Designing a nanobody against an Hpt domain from Celeribacter

The starting design is a 113-residue nanobody (VHH) that finds no well-defined placement on its target, an Hpt domain-containing protein from Celeribacter sp. Nothing here has been tested at the bench: all structures and effects on binding are computed predictions.

Target sequence: MINISSLKTLENEIGYEDFMEVATLFLSEMDEALEKLPQIKDAPAMGDTLHFLKGASLNLGLTEFSELCISGEHHAKLGQIDAIDSAKIAEVYTASRHCLTDYLSGIGNTD

Starting nanobody: QVQLQESGGGLVQAGGSLRLSCAASGNTLDTLLMGWYRQAPGKEREFVAAILRGGRGFYADSVKGRFTISRDNAKNTVYLQMNSLKPEDTAVYYCASVAQNYWGQGTQVTVSS

Structure prediction before any mutation:
Amino acid sequence: MINISSLKTLENEIGYEDFMEVATLFLSEMDEALEKLPQIKDAPAMGDTLHFLKGASLNLGLTEFSELCISGEHHAKLGQIDAIDSAKIAEVYTASRHCLTDYLSGIGNTD
Amino acid sequence: QVQLQESGGGLVQAGGSLRLSCAASGNTLDTLLMGWYRQAPGKEREFVAAILRGGRGFYADSVKGRFTISRDNAKNTVYLQMNSLKPEDTAVYYCASVAQNYWGQGTQVTVSS
């Protein structure tokens, strides 16, 4: 679902508070892109959107979700929009997002 | 894929200033989070600063208040303004696309006493 080692590396590089702000912004950007994804009919636009989701998700350690984005980007580059299962992508994103937000709540807790 | 080219490095006296530039070419969607890292001889590469596409910057504690990161999205270029330079800032400075793990070739910054 997610790669905790990737998250730890990013947090170590920029610090906890800055990491939380980056993570929140990336999630907001990804949410917006996911809302638009089923409506995209243009293969280049679909490819650009999936490329963005891939990069953002890798930065947050969402390795399983990022693999779906990589596969979808490949199909979009071949003009194969019908091969891209946007409902499955959204389902995996929702699960991955939930796991990430639970993880972030755990590292951000104070007494 | 994105290609990154740093410029603006050089020799400067302590207390001086330099401005580094990083021009990005290729797929601009890969530039959501751009950053600067540096590596001094015999040390590990360390984080210096990063900037989001929207312009929000983040800094390592050792450079806060002295360095400012900015970007010009129309030129696909990221800048690092380095003020109040110290000999400890001497390093090769690398531009990076943090999300995609792309790196430039580096530019040398040398701060003399």

Residues are numbered sequentially along each chain, not by an antibody scheme. Each variant is built on and compared with the template, meaning the best design up to that point.

The first variant combines R53W in CDR2 with Q100L in CDR3. With the starting placement uncertain, neither old residue has a known partner. The pair is predicted to stabilize the complex and becomes the template. The nanobody now has a defined pose, with W53 against target F26 and L100 against target L58. Trading polar side chains for hydrophobic ones probably suits these nonpolar partners, though the contribution of each cannot be separated.

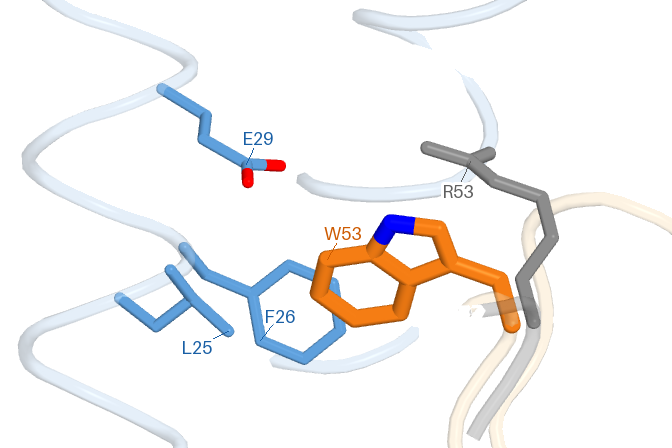
R53W near target L25, F26 and E29, with the old side chain gray, the new one orange and target residues blue. The close-ups each come from a single predicted structure, whose polar contacts are dashed; some don't hold up in repeat predictions, and the text doesn't count them.

T28S removes a methyl group from a CDR1 residue that only grazes target H51. Predicted affinity is essentially unchanged, and the template keeps threonine. Serine makes no lasting contact, so the methyl seems to matter little in this pose.

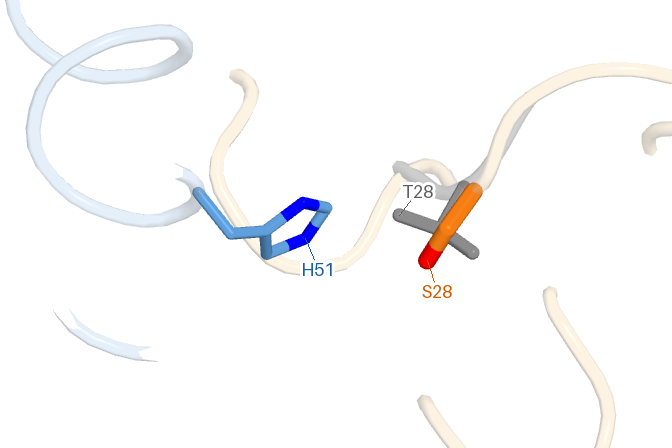
T28S beside target H51.

F58K puts lysine in place of a CDR2 phenylalanine that rests on target I14, D18 and V22. This change is predicted to weaken binding. The nanobody no longer settles in a clear position. Lysine might in principle pair with the aspartate, but it is probably a poor substitute for a flat ring over isoleucine and valine.

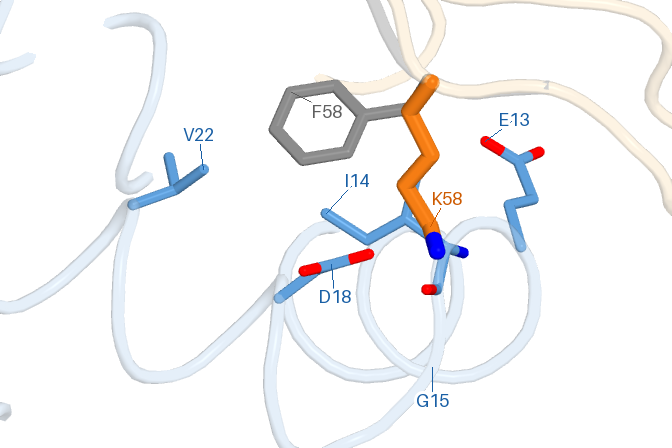
F58K with target E13, I14, G15, D18 and V22.

D30G and F58M are made together. In CDR1, D30 hydrogen-bonds to target H51, while F58 covers target I14, D18 and V22. The variant is expected to reduce affinity sharply, and its placement is uncertain. Glycine gives up the hydrogen-bonding side chain and methionine replaces a rigid ring with a flexible chain; either could be responsible.

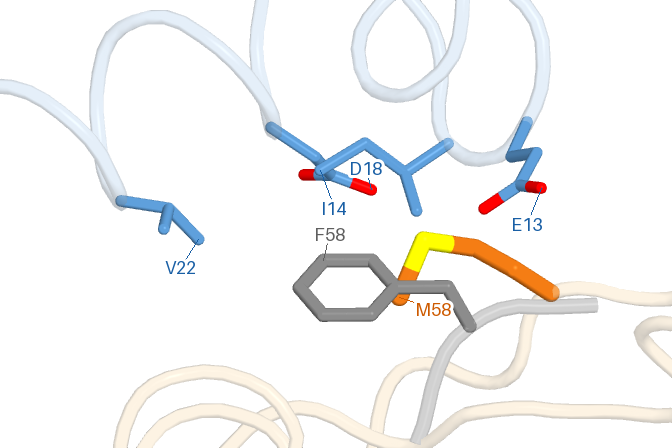
F58M with target E13, I14, D18 and V22.

The next variant pairs L29Q in CDR1 with N101G in CDR3, replacing residues that have no persistent contact with the target. Predicted affinity increases, and both changes enter the template. Q29 lies against target H51, while G101 makes no steady contact. The pose also shifts: binder L32 gains target F26, G55 and A56, binder T31 leaves target G55, and the backbone hydrogen bonds linking binder T31 and L33 to target N59 disappear. The benefit may come from this reseating of CDR1, which brings a leucine onto nonpolar surface, but it cannot be assigned to either change alone.

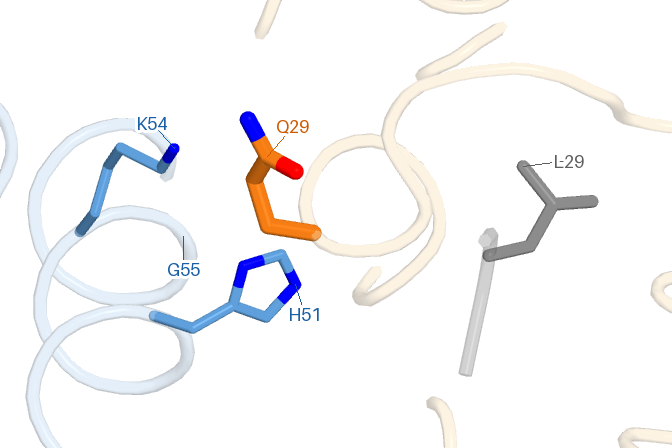
L29Q with target H51, K54 and G55.

L33T and F58I alter the CDR1 leucine that touches target L10 and the ring that now sits on target D18 and V22. The combination underperforms badly in silico, with no reliable pose. Both replacements are smaller and branch close to the backbone, so they may fall short of the surfaces the old residues reach.

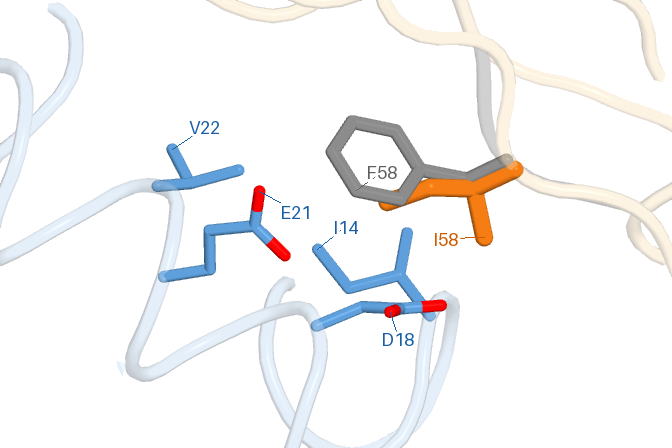
F58I with target I14, D18, E21 and V22.

A99V and L100I change neighbors in CDR3, where A99 meets target N59 and L100 meets target L58. Together they are predicted to destabilize the complex severely, and no clear binding mode remains. Hydrophobic character is preserved, which points to shape: adjacent beta-branched residues may constrain the loop or crowd the target.

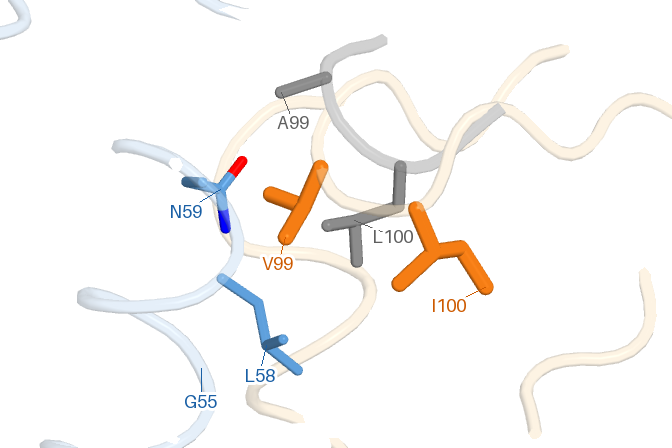
A99V and L100I with target G55, L58 and N59.

W53L and F58A replace both aromatic residues at these CDR2 positions. W53 spreads across target L25, F26, E29 and F52, and F58 lies on target D18 and V22. Predicted affinity decreases steeply, and the pose becomes indeterminate. Losing so much contact surface is a likely cause, although the cost of each ring is unknown.

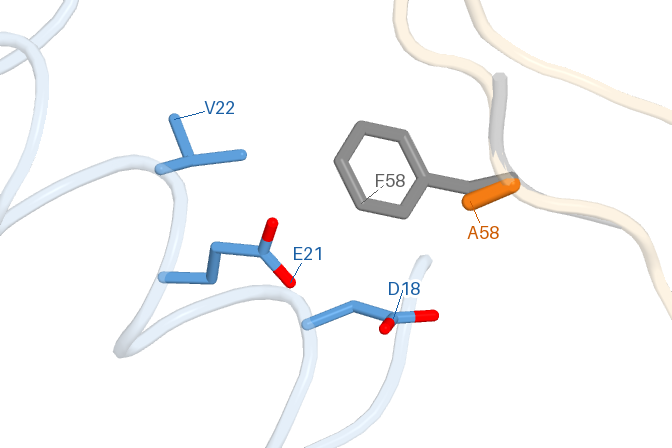
F58A with target D18, E21 and V22.

L33V with F58L again changes the residues touching target L10 and target D18 and V22, respectively. The pair is predicted to weaken binding greatly, leaving the nanobody without a settled position. Both sites stay nonpolar but shrink, suggesting that hydrophobicity alone is insufficient at one or both.

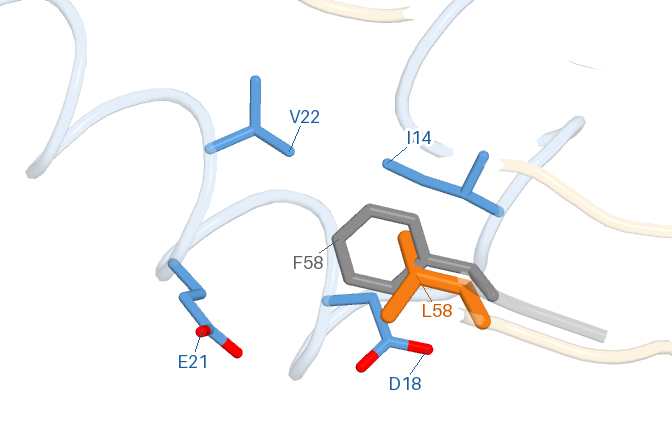
F58L with target I14, D18, E21 and V22.

L52Y is combined with F58A. In CDR2, L52 nestles against target V22 and F26, and F58 adjoins it on target V22 and D18. A large drop in affinity is expected, and the model cannot place the variant reliably. Tyrosine may be too bulky or polar for the leucine's site, or the missing ring at binder position 58 may account for the whole effect.

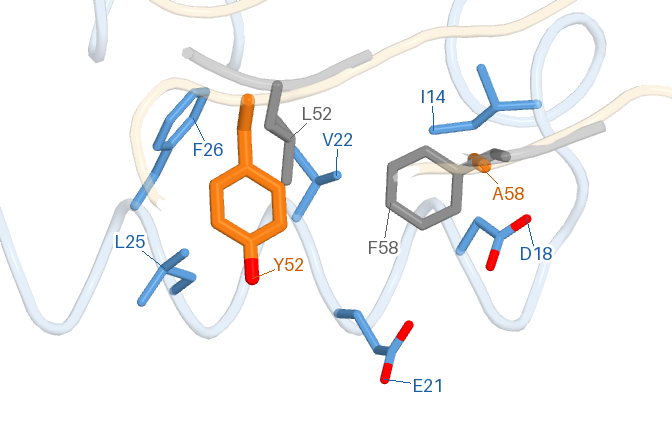
L52Y and F58A with target I14, D18, E21, V22, L25 and F26.

L33F, made alone, enlarges the CDR1 residue in contact with target L10. It is expected to enhance affinity and is carried forward. F33 keeps target L10 and extends to target V22 and F26. The ring appears to span a hydrophobic patch that leucine only partly covers, and this time the gain belongs to a single change.

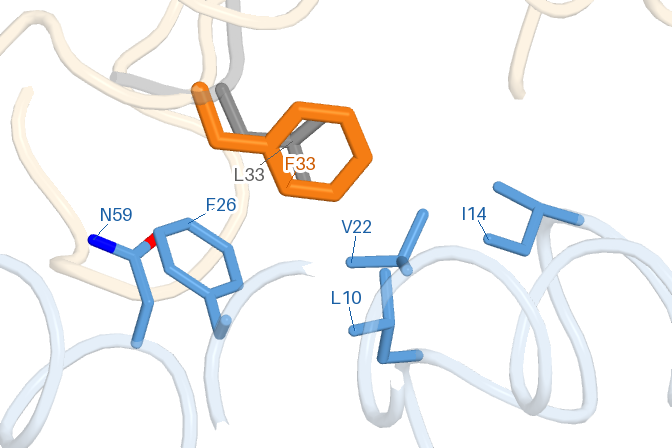
L33F with target L10, I14, V22, F26 and N59.

N27W replaces a CDR1 asparagine that hydrogen-bonds to target H51. The change is predicted to destabilize the complex substantially. Tryptophan still touches target H51, but the hydrogen bond is gone, and binder F33 loses target V22 and F26. The bulky ring probably disturbs how CDR1 sits, gaining a local contact at the expense of packing elsewhere.

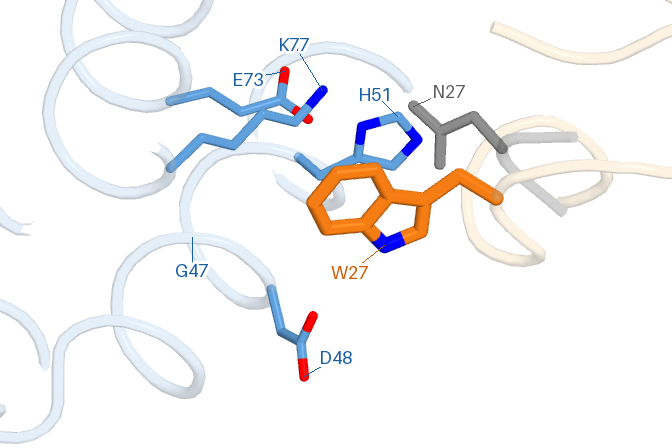
N27W with target G47, D48, H51, E73 and K77.

A99Y introduces a large aromatic side chain where alanine meets target N59. The variant falls far behind the template in silico and has no dependable pose. There are no new contacts to interpret, but a long, rigid ring with a polar tip may not fit here.

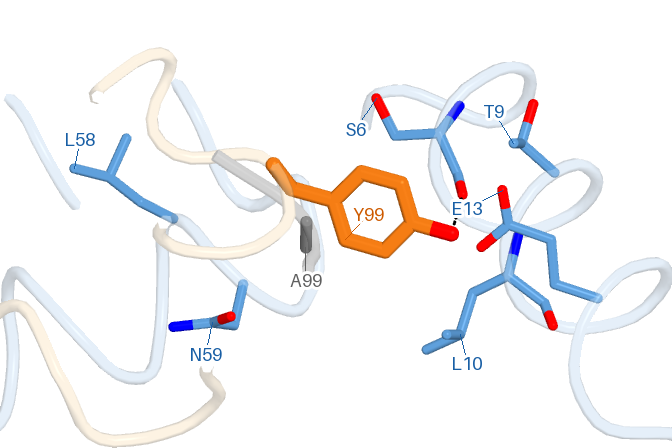
A99Y with target S6, T9, L10, E13, L58 and N59.

Q29N and F33E both lie in CDR1. Q29 rests against target H51 and hydrogen-bonds to it, while F33 bridges target L10, V22 and F26. Predicted affinity decreases drastically, and the placement is unresolved. A carboxylate on that hydrophobic patch is likely to be costly, though the shorter amide at binder position 29 could also fail to reach the histidine.

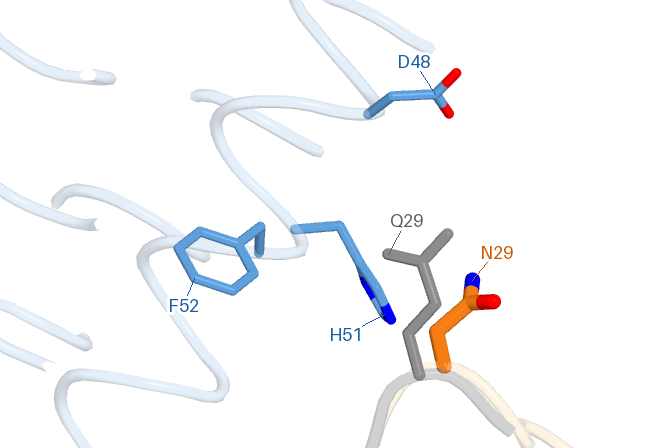
Q29N with target D48, H51 and F52.

L52T and L100Y replace the leucines lying against target V22 and F26 and against target L58, respectively. This pair is expected to reduce affinity by a wide margin, with no convincing pose. Threonine offers less nonpolar surface, and tyrosine adds bulk and a hydroxyl; which matters more is unclear.

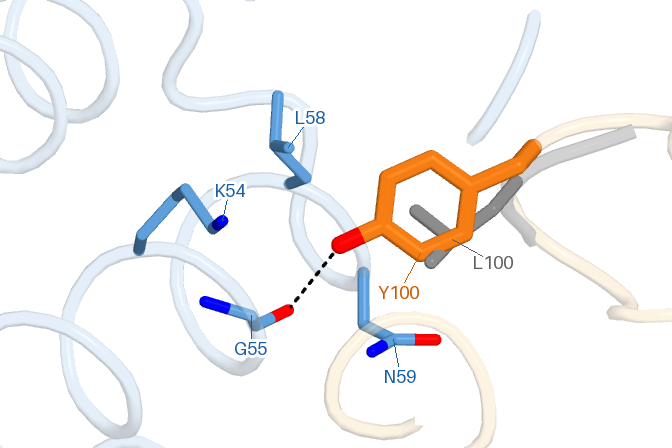
L100Y with target K54, G55, L58 and N59.

F33Y and F58Y each add a hydroxyl, one to the ring on target L10, V22 and F26, the other to the ring on target D18 and V22. The variant is predicted to weaken binding markedly, and its position on the target becomes uncertain. At least one site may lack the room or the hydrogen-bond partner that a hydroxyl requires.

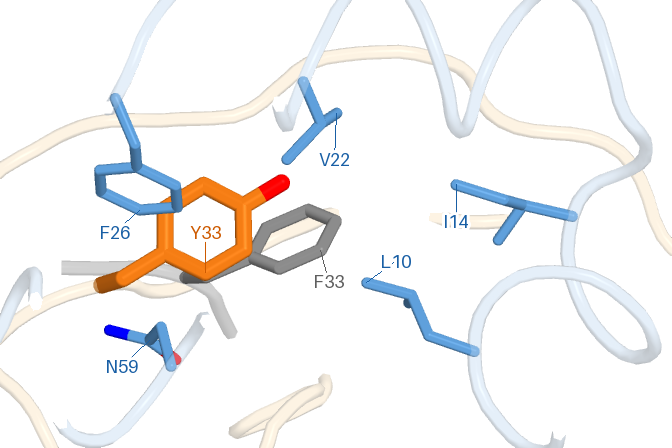
F33Y with target L10, I14, V22, F26 and N59.

A99L lengthens the CDR3 alanine beside target N59. It is predicted to strengthen binding and joins the template. L99 retains target N59, reaches target S6, L7 and L10, and forms a backbone hydrogen bond with target S6. Elsewhere, binder T28 gains a hydrogen bond to target H51. Leucine seems to fill space that alanine leaves empty, with more flexibility than tyrosine and more reach than valine, although valine was tried only alongside L100I.

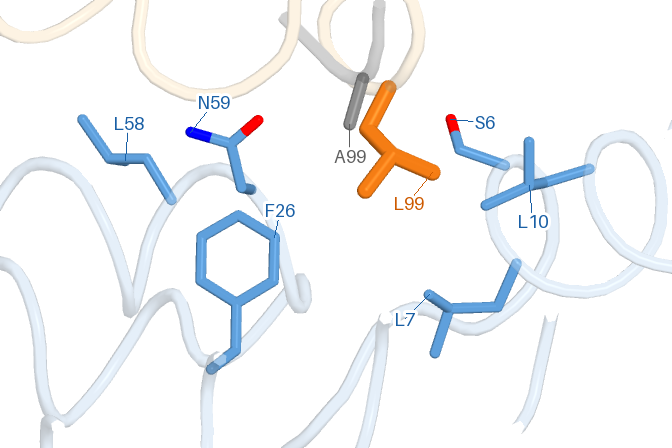
A99L with target S6, L7, L10, F26, L58 and N59.

F58K is tried on this template, where the ring contacts target D18, E21 and V22. It underperforms heavily in silico, again without a defined pose. Even with acidic target residues close by, a positive charge apparently cannot compensate for the lost aromatic packing.

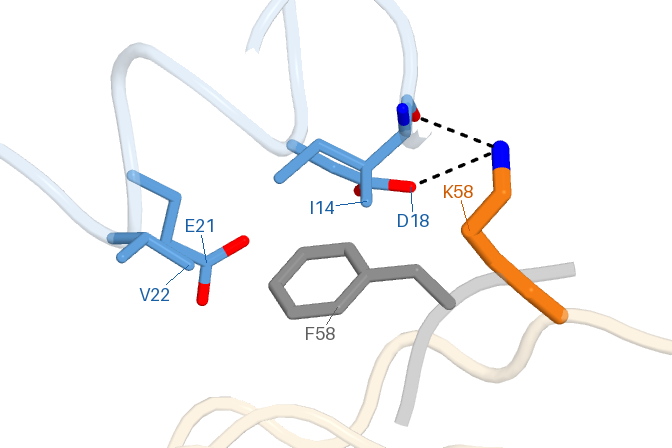
F58K with target I14, D18, E21 and V22.

The best design overall is the template carrying L29Q, L33F, R53W, A99L, Q100L and N101G. It far outperforms the starting nanobody in silico and has a confidently predicted interface on the target's helices.

Final nanobody: QVQLQESGGGLVQAGGSLRLSCAASGNTQDTLFMGWYRQAPGKEREFVAAILWGGRGFYADSVKGRFTISRDNAKNTVYLQMNSLKPEDTAVYYCASVLLGYWGQGTQVTVSS

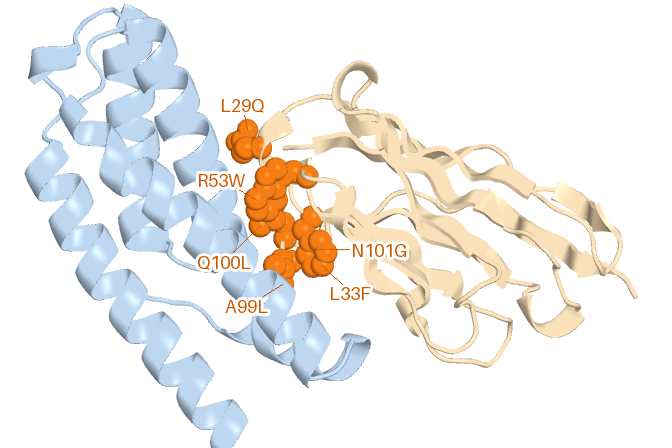
The final complex, with the target pale blue, the nanobody pale orange and side chains that differ from the start shown as orange spheres.

The predictions favor a binder that covers the hydrophobic surface around target L10, V22, F26 and F52 with well-fitted nonpolar side chains. Binder F33 bridges target L10, V22 and F26, while L32 lies over target F26, F52, G55 and A56. From CDR2, L52 covers target V22, L25 and F26, and W53 meets target F26, E29 and F52. Binder F58 borders this patch at target D18, E21 and V22. Every variant replacing it does worse in silico, though only lysine was tried alone. In CDR3, the predictions favor leucine at position 99 to reach target S6, L7 and L10, with L100 against target L58 and N59.

Polar contacts line the rim in the model. Binder T28 hydrogen-bonds to target H51, Q29 lies along target H51, K54 and G55, and R56 forms a salt bridge with target E21. In the framework, Y37 hydrogen-bonds to target E13 and F47 rests on target I14, though neither these nor R56 or L32 were varied.

The predictions argue most directly against lysine at binder position 58, tryptophan at 27 and tyrosine at 99. On the weaker evidence of paired changes, they also discourage shrinking the central hydrophobic residues, adding charge or hydroxyl groups to them, and placing beta-branched residues at both 99 and 100.